# A nanobody against a DUF222 domain-containing protein

The target is a DUF222 domain-containing protein from Actinomycetes, and the sequence shown may be a single domain of it. Its site combines helices and loops, with hydrophobic patches among charged side chains. The binder is a nanobody of 112 residues. Every structure and outcome described here is a computed prediction, and none comes from an assay.

Target sequence: MTSFAGWSAAELTALAKALHEARFAHEPNDSLVWQSPTVIDLHVAALQELERRRPRRPGSGAPSNGERWLRWRGRPEQEVVVRNLARDPELLQRCRDEGAPFVRALLRPFILEDADVDAILSQARATDRWPDGDADSDERTPAP

Starting nanobody: EVQLVESGGGLVQAGGSLRLSCVASGIDIKNDYLAWYRQPPGNERDWVATIWGDWTGYADSVKGRFTVSRDNAKNTLYLQMNSLEPEDTATYYCWDFFGRIWGQGTLVTVSS

Modelled complex:
């Protein structure tokens, strides 16, 4: 279990941002990073600790959003995830074989409904991605 | 230490336009993950738009009418709202995903 005793809110924020970018910003090309259970667990733990530390809201005008900020629908991260799955046929096949629980675990801490999982997998399959790059495949259908 | 301050709300007639601002302090918003939410009277807070780096996302109800943007020099997030409808009446909040902080909100009232 990761302990954040002694970490400031600023340090945790920087860590959460770095892990989010490593998983979702741009096109992570290294499966050791974007799908790593260790990276995912640390990212989730940092966000959970930040939420635990969030100031009390009595007397503030700002209402709590609960889990709404974690809902997947409409998020920009979907484009990156679809491209990463399209470029990794073995992982995409594992997503199909193990189904929605595996996809949800891969994309923690986000909250995905079944329709969100279906959309990701459908879009990844529709992308015509050549599994091995050679000179001729570079001019074929690019990932979306 | 991180603060978000919304402004630009007010009364506007249906079909009109309004631009909301969210001035950030204590963080640099360049490439940050920021969002607009709105809370219609008597209802829960709903997502409106997100900007993260150069990437944007919009709720279906506002696509084509609203545009989220940022001005890094002013450390300010914007929401340009066009073709406003009475259903857009709400208190609008900006949200910093990584800082886990809301602004105080700015009220937009769209009259027919």
């Amino acid at each position: 279990m990761t302990s954040f005793a002694g970490w400031s809110a600023a340090e945790l924020t920087a860590l959460a941002k770095a892990l989010h970018e490593a998983r979702f910003a741009h096109e992570p090309n290294d499966s050791l990073v974007w799908q790593s259970p260790t990276v995912i667990d640390l990212h989730v733990a940092a966000l959970q600790e930040l939420e635990r530390r969030r100031p009390r809201r009595p007397g503030s005008g700002a209402p709590s959003n609960g889990e709404r900020w974690l809902r997947w629908r409409g998020r920009p991260e979907q484009e990156v995830v679809v491209r990463n799955l399209a470029r990794d046929p073995e992982l995409l096949q594992r997503c199909r074989d193990e189904g929605a629980p595996f996809v949800r675990a891969l994309l923690r801490p986000f909250i995905l409904e079944d329709a969100d999982v279906d959309a990701i997998l459908s879009q990844a399959r529709a992308t015509d991605r050549w599994p091995d790059g050679d000179a001729d495949s570079d001019e074929r259908t690019p990932a979306p | 230490e991180v603060q978000l301050v919304e402004s630009g709300g007010g009364l506007v007639q249906a079909g009109g336009s309004l631009r909301l601002s969210c001035v950030a302090s204590g963080i640099d918003i360049k490439n940050d993950y920021l969002a607009w939410y709105r809370q219609p009277p008597g209802n829960e807070r709903d997502w409106v738009a997100t900007i993260w780096g150069d990437w944007t996302g919009y709720a279906d109800s506002v696509k084509g009418r609203f545009t989220v943007s940022r001005d890094n020099a002013k450390n300010t997030l914007y929401l340009q709202m066009n073709s406003l409808e009475p259903e857009d009446t709400a208190t609008y909040y900006c949200w910093d995903f990584f800082g886990r902080i809301w602004g105080q909100g700015t009220l937009v009232t769209v009259s027919s």

Numbering runs sequentially along each chain and follows no antibody scheme. At the start, the binder's CDR1 and CDR2 meet the target around H20, P76 and E77, while CDR3 reaches A16, L47 and L50. Each round is compared with the incumbent, the best design so far. Swaps always refer to binder residues.

## 1. W55R

W55R, in CDR2, is predicted to improve binding greatly. The tryptophan rests against the target's P76 and V80. Arginine keeps that packing and adds a salt bridge to target E27 and a hydrogen bond to the backbone of A25. It probably suits this spot because its long stem covers nonpolar surface while its charged tip reaches polar partners.

Other contacts shift too: binder Y58 gains a backbone hydrogen bond with target G74, while binder Y33 loses its bond to target R75. This design becomes the incumbent.

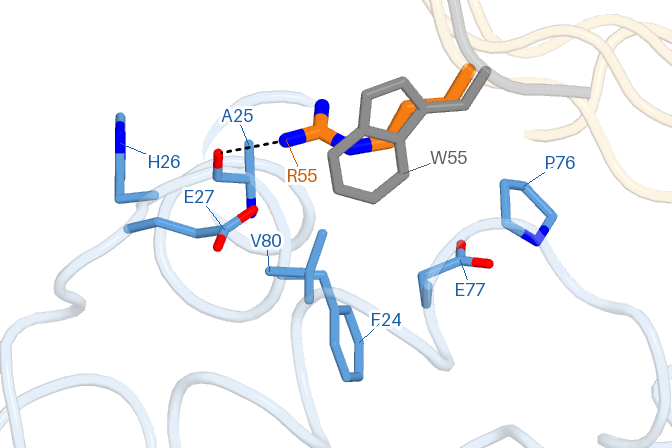
W55R near target A25, E27, P76 and V80, with the old side chain gray, the new one orange and target residues blue. Here and below, any dashes link polar atoms that lie close in one sampled model; the text counts only contacts that most of the models share.

## 2. R55N

With R55N, computed binding goes down sharply. Asparagine still touches target P76 but gives up the contacts with A25, E27 and V80. Although it can donate hydrogen bonds, it is neutral and apparently too short to reach arginine's partners. R55 stays.

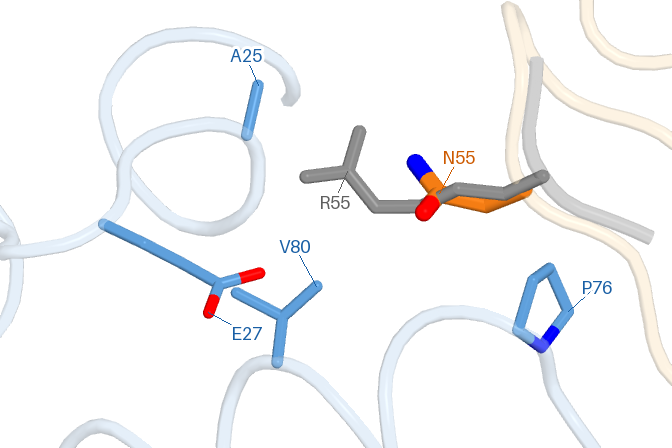
R55N with target A25, E27, P76 and V80.

## 3. R55Y

R55Y makes predicted binding much weaker. Tyrosine likewise keeps only the packing on target P76, despite its greater size. Since tryptophan, asparagine and tyrosine all trail arginine, the likely requirement is reach combined with a positive, hydrogen-bonding tip. The incumbent is unchanged.

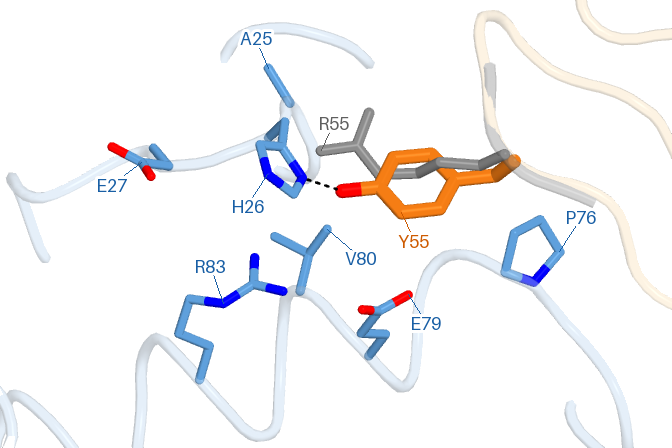
R55Y amid target residues including A25, E27, P76 and V80.

## 4. F97L

The modelled interface improves with F97L, in CDR3. In the incumbent, phenylalanine lies against target H20, L47 and L70. Leucine lets go of H20 and keeps the other two. No new contact explains the gain, though a smaller aliphatic side chain may fit more comfortably against these leucines. L97 is carried forward alongside R55.

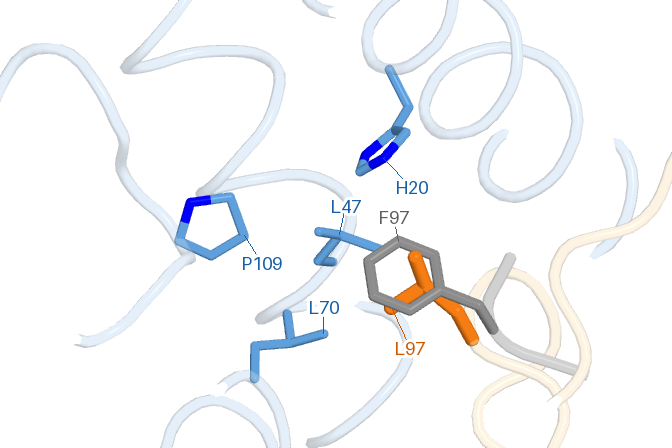
F97L beside target H20, L47 and L70.

## 5. W52V

W52V, in CDR2, is predicted to destabilize the complex severely. The tryptophan spreads across target H20, E21, F24, A25 and E77. With valine, the binder has no reliable modelled position, so its contacts cannot be read. A small branched side chain presumably cannot replace so broad a ring, and W52 is retained.

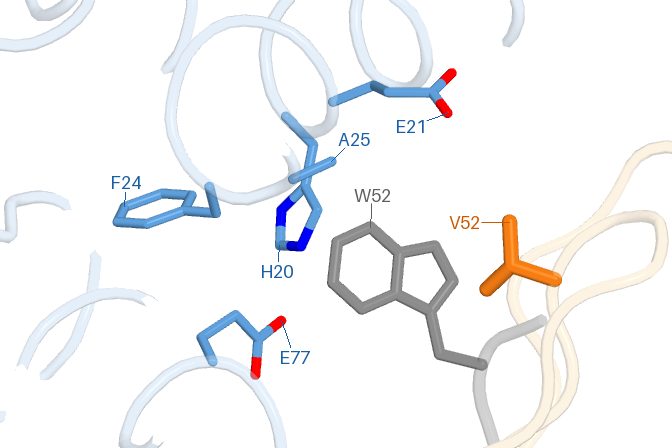
W52V with target H20, E21, F24, A25 and E77.

## 6. D32N+G57N

Predicted binding is far weaker with D32N+G57N. Beforehand, D32 in CDR1 only grazes target K17, and G57 in CDR2 lies just within reach of target G74 and P76. Afterwards, the binder's placement is too uncertain to interpret. Removing a negative charge near lysine could hurt, as could adding a side chain where glycine left room, but this round cannot separate the two. Neither swap is kept.

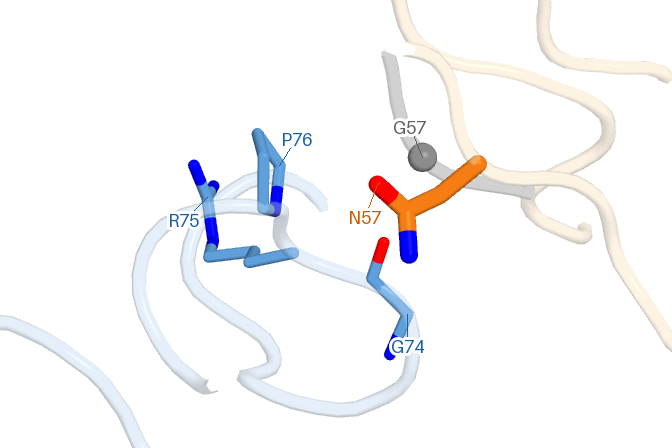
G57N near target G74, R75 and P76.

## 7. G99E+R100M

The CDR3 pair G99E+R100M is predicted to stabilize the complex. G99 has no lasting contact with the target, whereas glutamate lies against T13 and engages R54 through both a salt bridge and a backbone hydrogen bond. At position 100, methionine gives up arginine's salt bridge to target E51, keeps the packing on L50 and E51, and adds L47.

The pair plausibly matches an acid to a basic neighbour and a nonpolar chain to a leucine patch, although neither swap can be credited alone. Both join the incumbent.

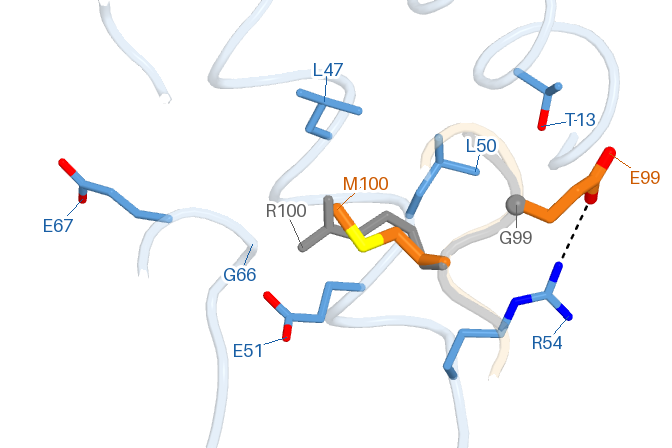
G99E+R100M among target residues including T13, L47, L50, E51 and R54.

## 8. F98M

Under F98M, in CDR3, the modelled interface deteriorates markedly. Methionine preserves phenylalanine's packing on target A16, K17 and H20, as well as the backbone hydrogen bond to T13. Elsewhere, binder W95 loses its contact with target W69. These changes hardly explain so large a drop, but a flat, rigid ring may fit this helix better than a flexible chain. F98 remains.

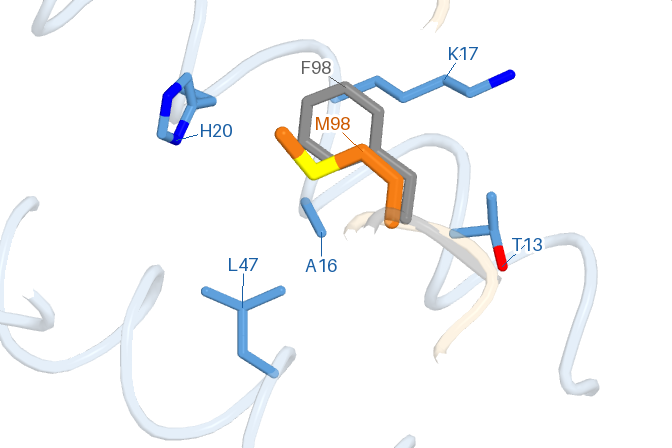
F98M against target T13, A16, K17 and H20.

## 9. D32E+I101M

D32E+I101M leaves computed binding essentially unchanged. The longer acid at position 32 turns a glancing contact with target K17 into a salt bridge. In CDR3, methionine lies against target R54 just as isoleucine does. The salt bridge may be worth little in competition with water, or the swaps may offset each other. The incumbent stands.

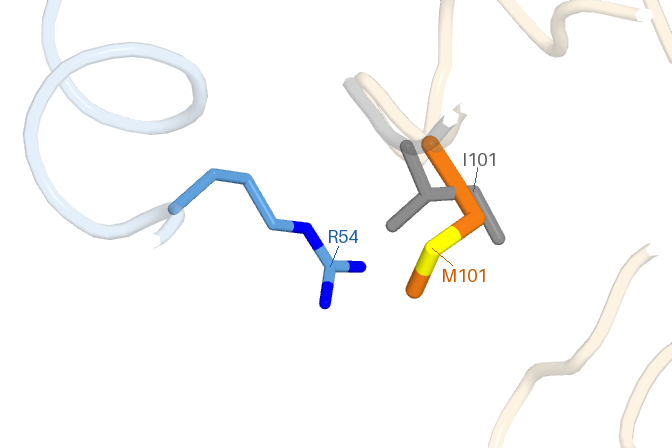
I101M beside target R54.

## 10. Y33L

Y33L, in CDR1, is predicted to impair binding heavily. Tyrosine packs against target H20 and E77 and hydrogen-bonds to E77. Leucine, shorter and lacking a hydroxyl, only brushes this region. Binder Y37, W47 and T50 also lose their contacts with target R75, which suggests that the tyrosine helps seat the surrounding interface. Contacts gained elsewhere do not compensate, and Y33 stays.

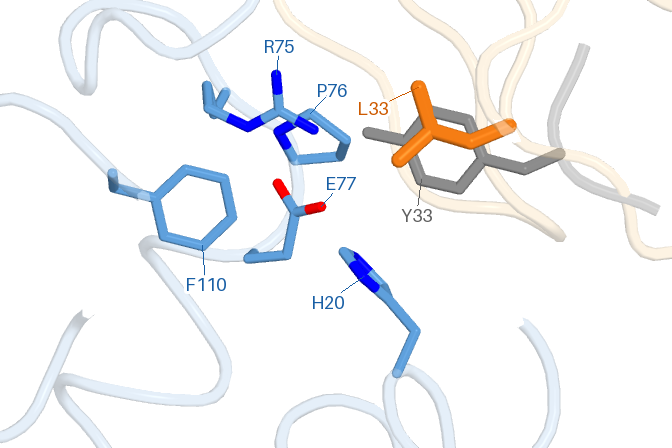
Y33L near target H20, R75 and E77.

## 11. F98W+I101F

Computed binding falls steeply with F98W+I101F. Tryptophan keeps the packing on target A16, K17 and H20 and adds L47, but the backbone hydrogen bond to T13 disappears. Phenylalanine at 101 fails to maintain isoleucine's contact with target R54. The larger rings may push CDR3 out of position, though the loss cannot be assigned to either one. Both swaps are dropped.

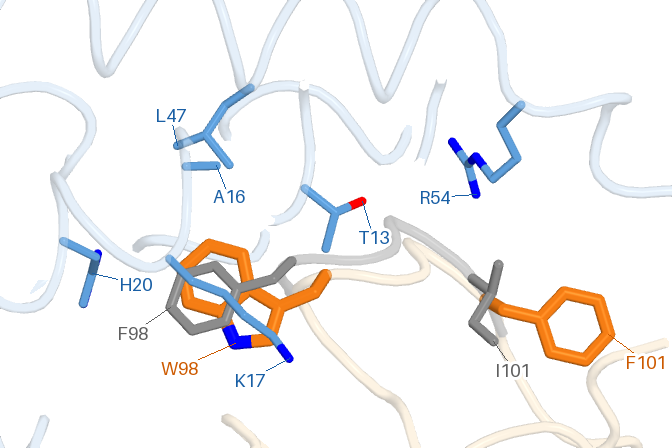
F98W+I101F with target T13, A16, K17, H20, L47 and R54.

## 12. Y58H

Predicted binding is about the same after Y58H, in CDR2. Tyrosine's link to the target is a hydrogen bond between its own backbone and that of G74. With histidine this fades to a marginal contact, so the bond appears dispensable. The incumbent keeps Y58.

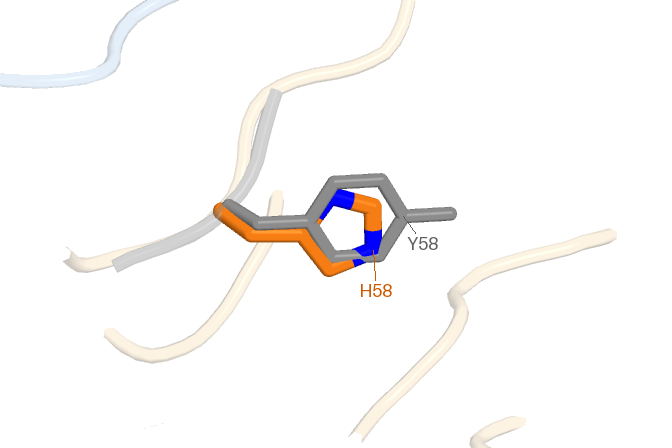
Y58H, with no target residue close enough to be drawn.

## 13. W52S

W52S makes the modelled interface much worse. Serine holds no stable contact with the target, abandoning the surface that tryptophan covers from H20 to A25 and at E77. A small polar residue thus fares poorly, as the small nonpolar valine does, which points to the ring's broad coverage as the important property. W52 is kept.

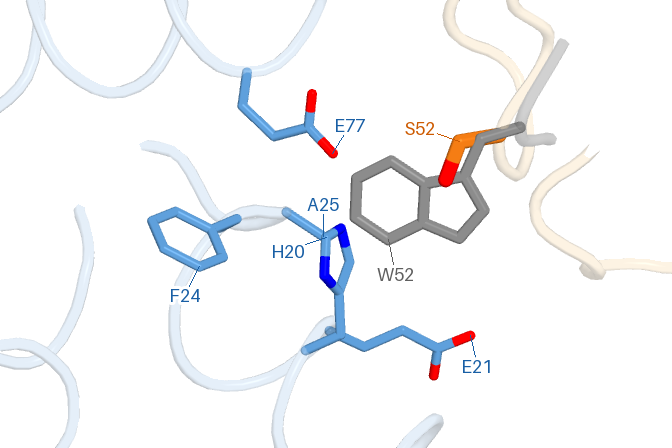
W52S with target H20, E21, F24, A25 and E77.

## 14. G57W

G57W is predicted to destabilize the complex substantially. Where glycine merely skirts target G74 and P76, tryptophan packs against P76, and binder R55 gains a salt bridge to target E79. However, binder W52 loses target E21 and E77, and binder T50 loses its hydrogen bond to target R75. The added bulk probably displaces CDR2. This fits the result with asparagine in round 6, although a second swap clouds that comparison. G57 stays.

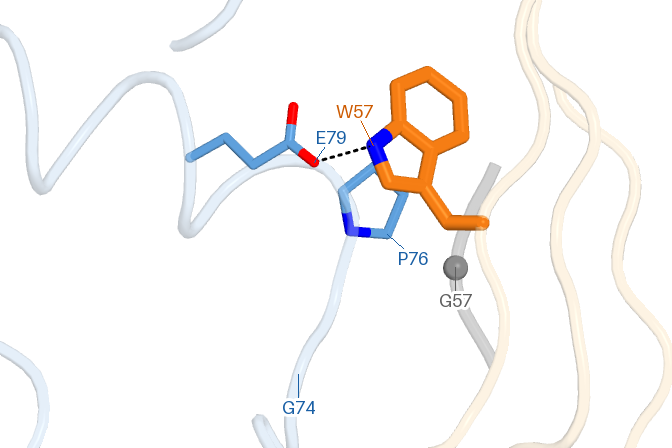
G57W beside target G74, P76 and E79.

## 15. Y58W

With Y58W, computed binding holds roughly level. The backbone hydrogen bond to target G74 persists, and the larger ring adds no contact. Tyrosine, histidine and tryptophan perform alike, probably because this side chain contributes little to the interface. The incumbent is unchanged.

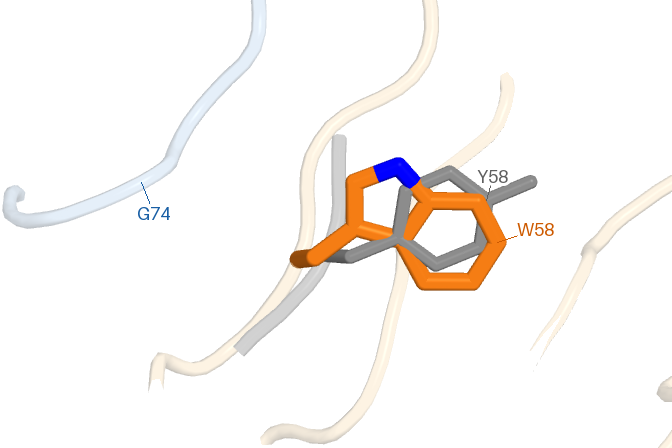
Y58W near target G74.

## What this target wants from a binder

The best design is the incumbent from round 7, carrying W55R+F97L+G99E+R100M. Its predicted binding is far stronger than that of the starting nanobody, and its interface is modelled with confidence.

Final nanobody: EVQLVESGGGLVQAGGSLRLSCVASGIDIKNDYLAWYRQPPGNERDWVATIWGDRTGYADSVKGRFTVSRDNAKNTLYLQMNSLEPEDTATYYCWDLFEMIWGQGTLVTVSS

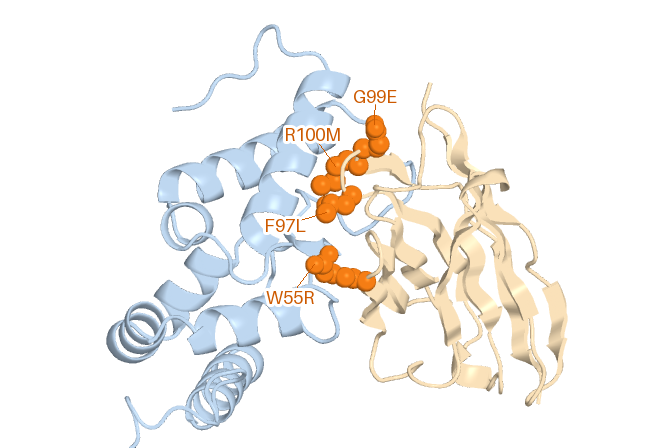
The final complex, with the target pale blue, the binder pale orange and side chains that differ from the start as orange spheres.

The predictions favor aromatic residues at the binder positions around target H20. W52 supplies a broad ring across F24 and its neighbours, Y33 combines packing with a hydrogen bond to E77, and F98 lies along A16, K17 and H20. At position 55 they favor arginine, which retains its contacts with target A25 and P76 in the final model, although the salt bridge to E27 is no longer seen.

In CDR3, they favor leucine at 97 against target L47 and L70. They also favor, as a pair, glutamate at 99 beside target R54 and methionine at 100 against L47 and L50. Binder Y37, W47 and W95 support the interface around target W69 and R75, but remain untested by any swap.

Position 58 tolerates the other rings tried, and D32E+I101M makes little predicted difference. The predictions argue against shrinking W52 or Y33, making F98 flexible, enlarging 98 and 101 together, or putting bulk in place of G57. An extra contact is no guarantee of stronger predicted binding, especially when established contacts are lost along the way.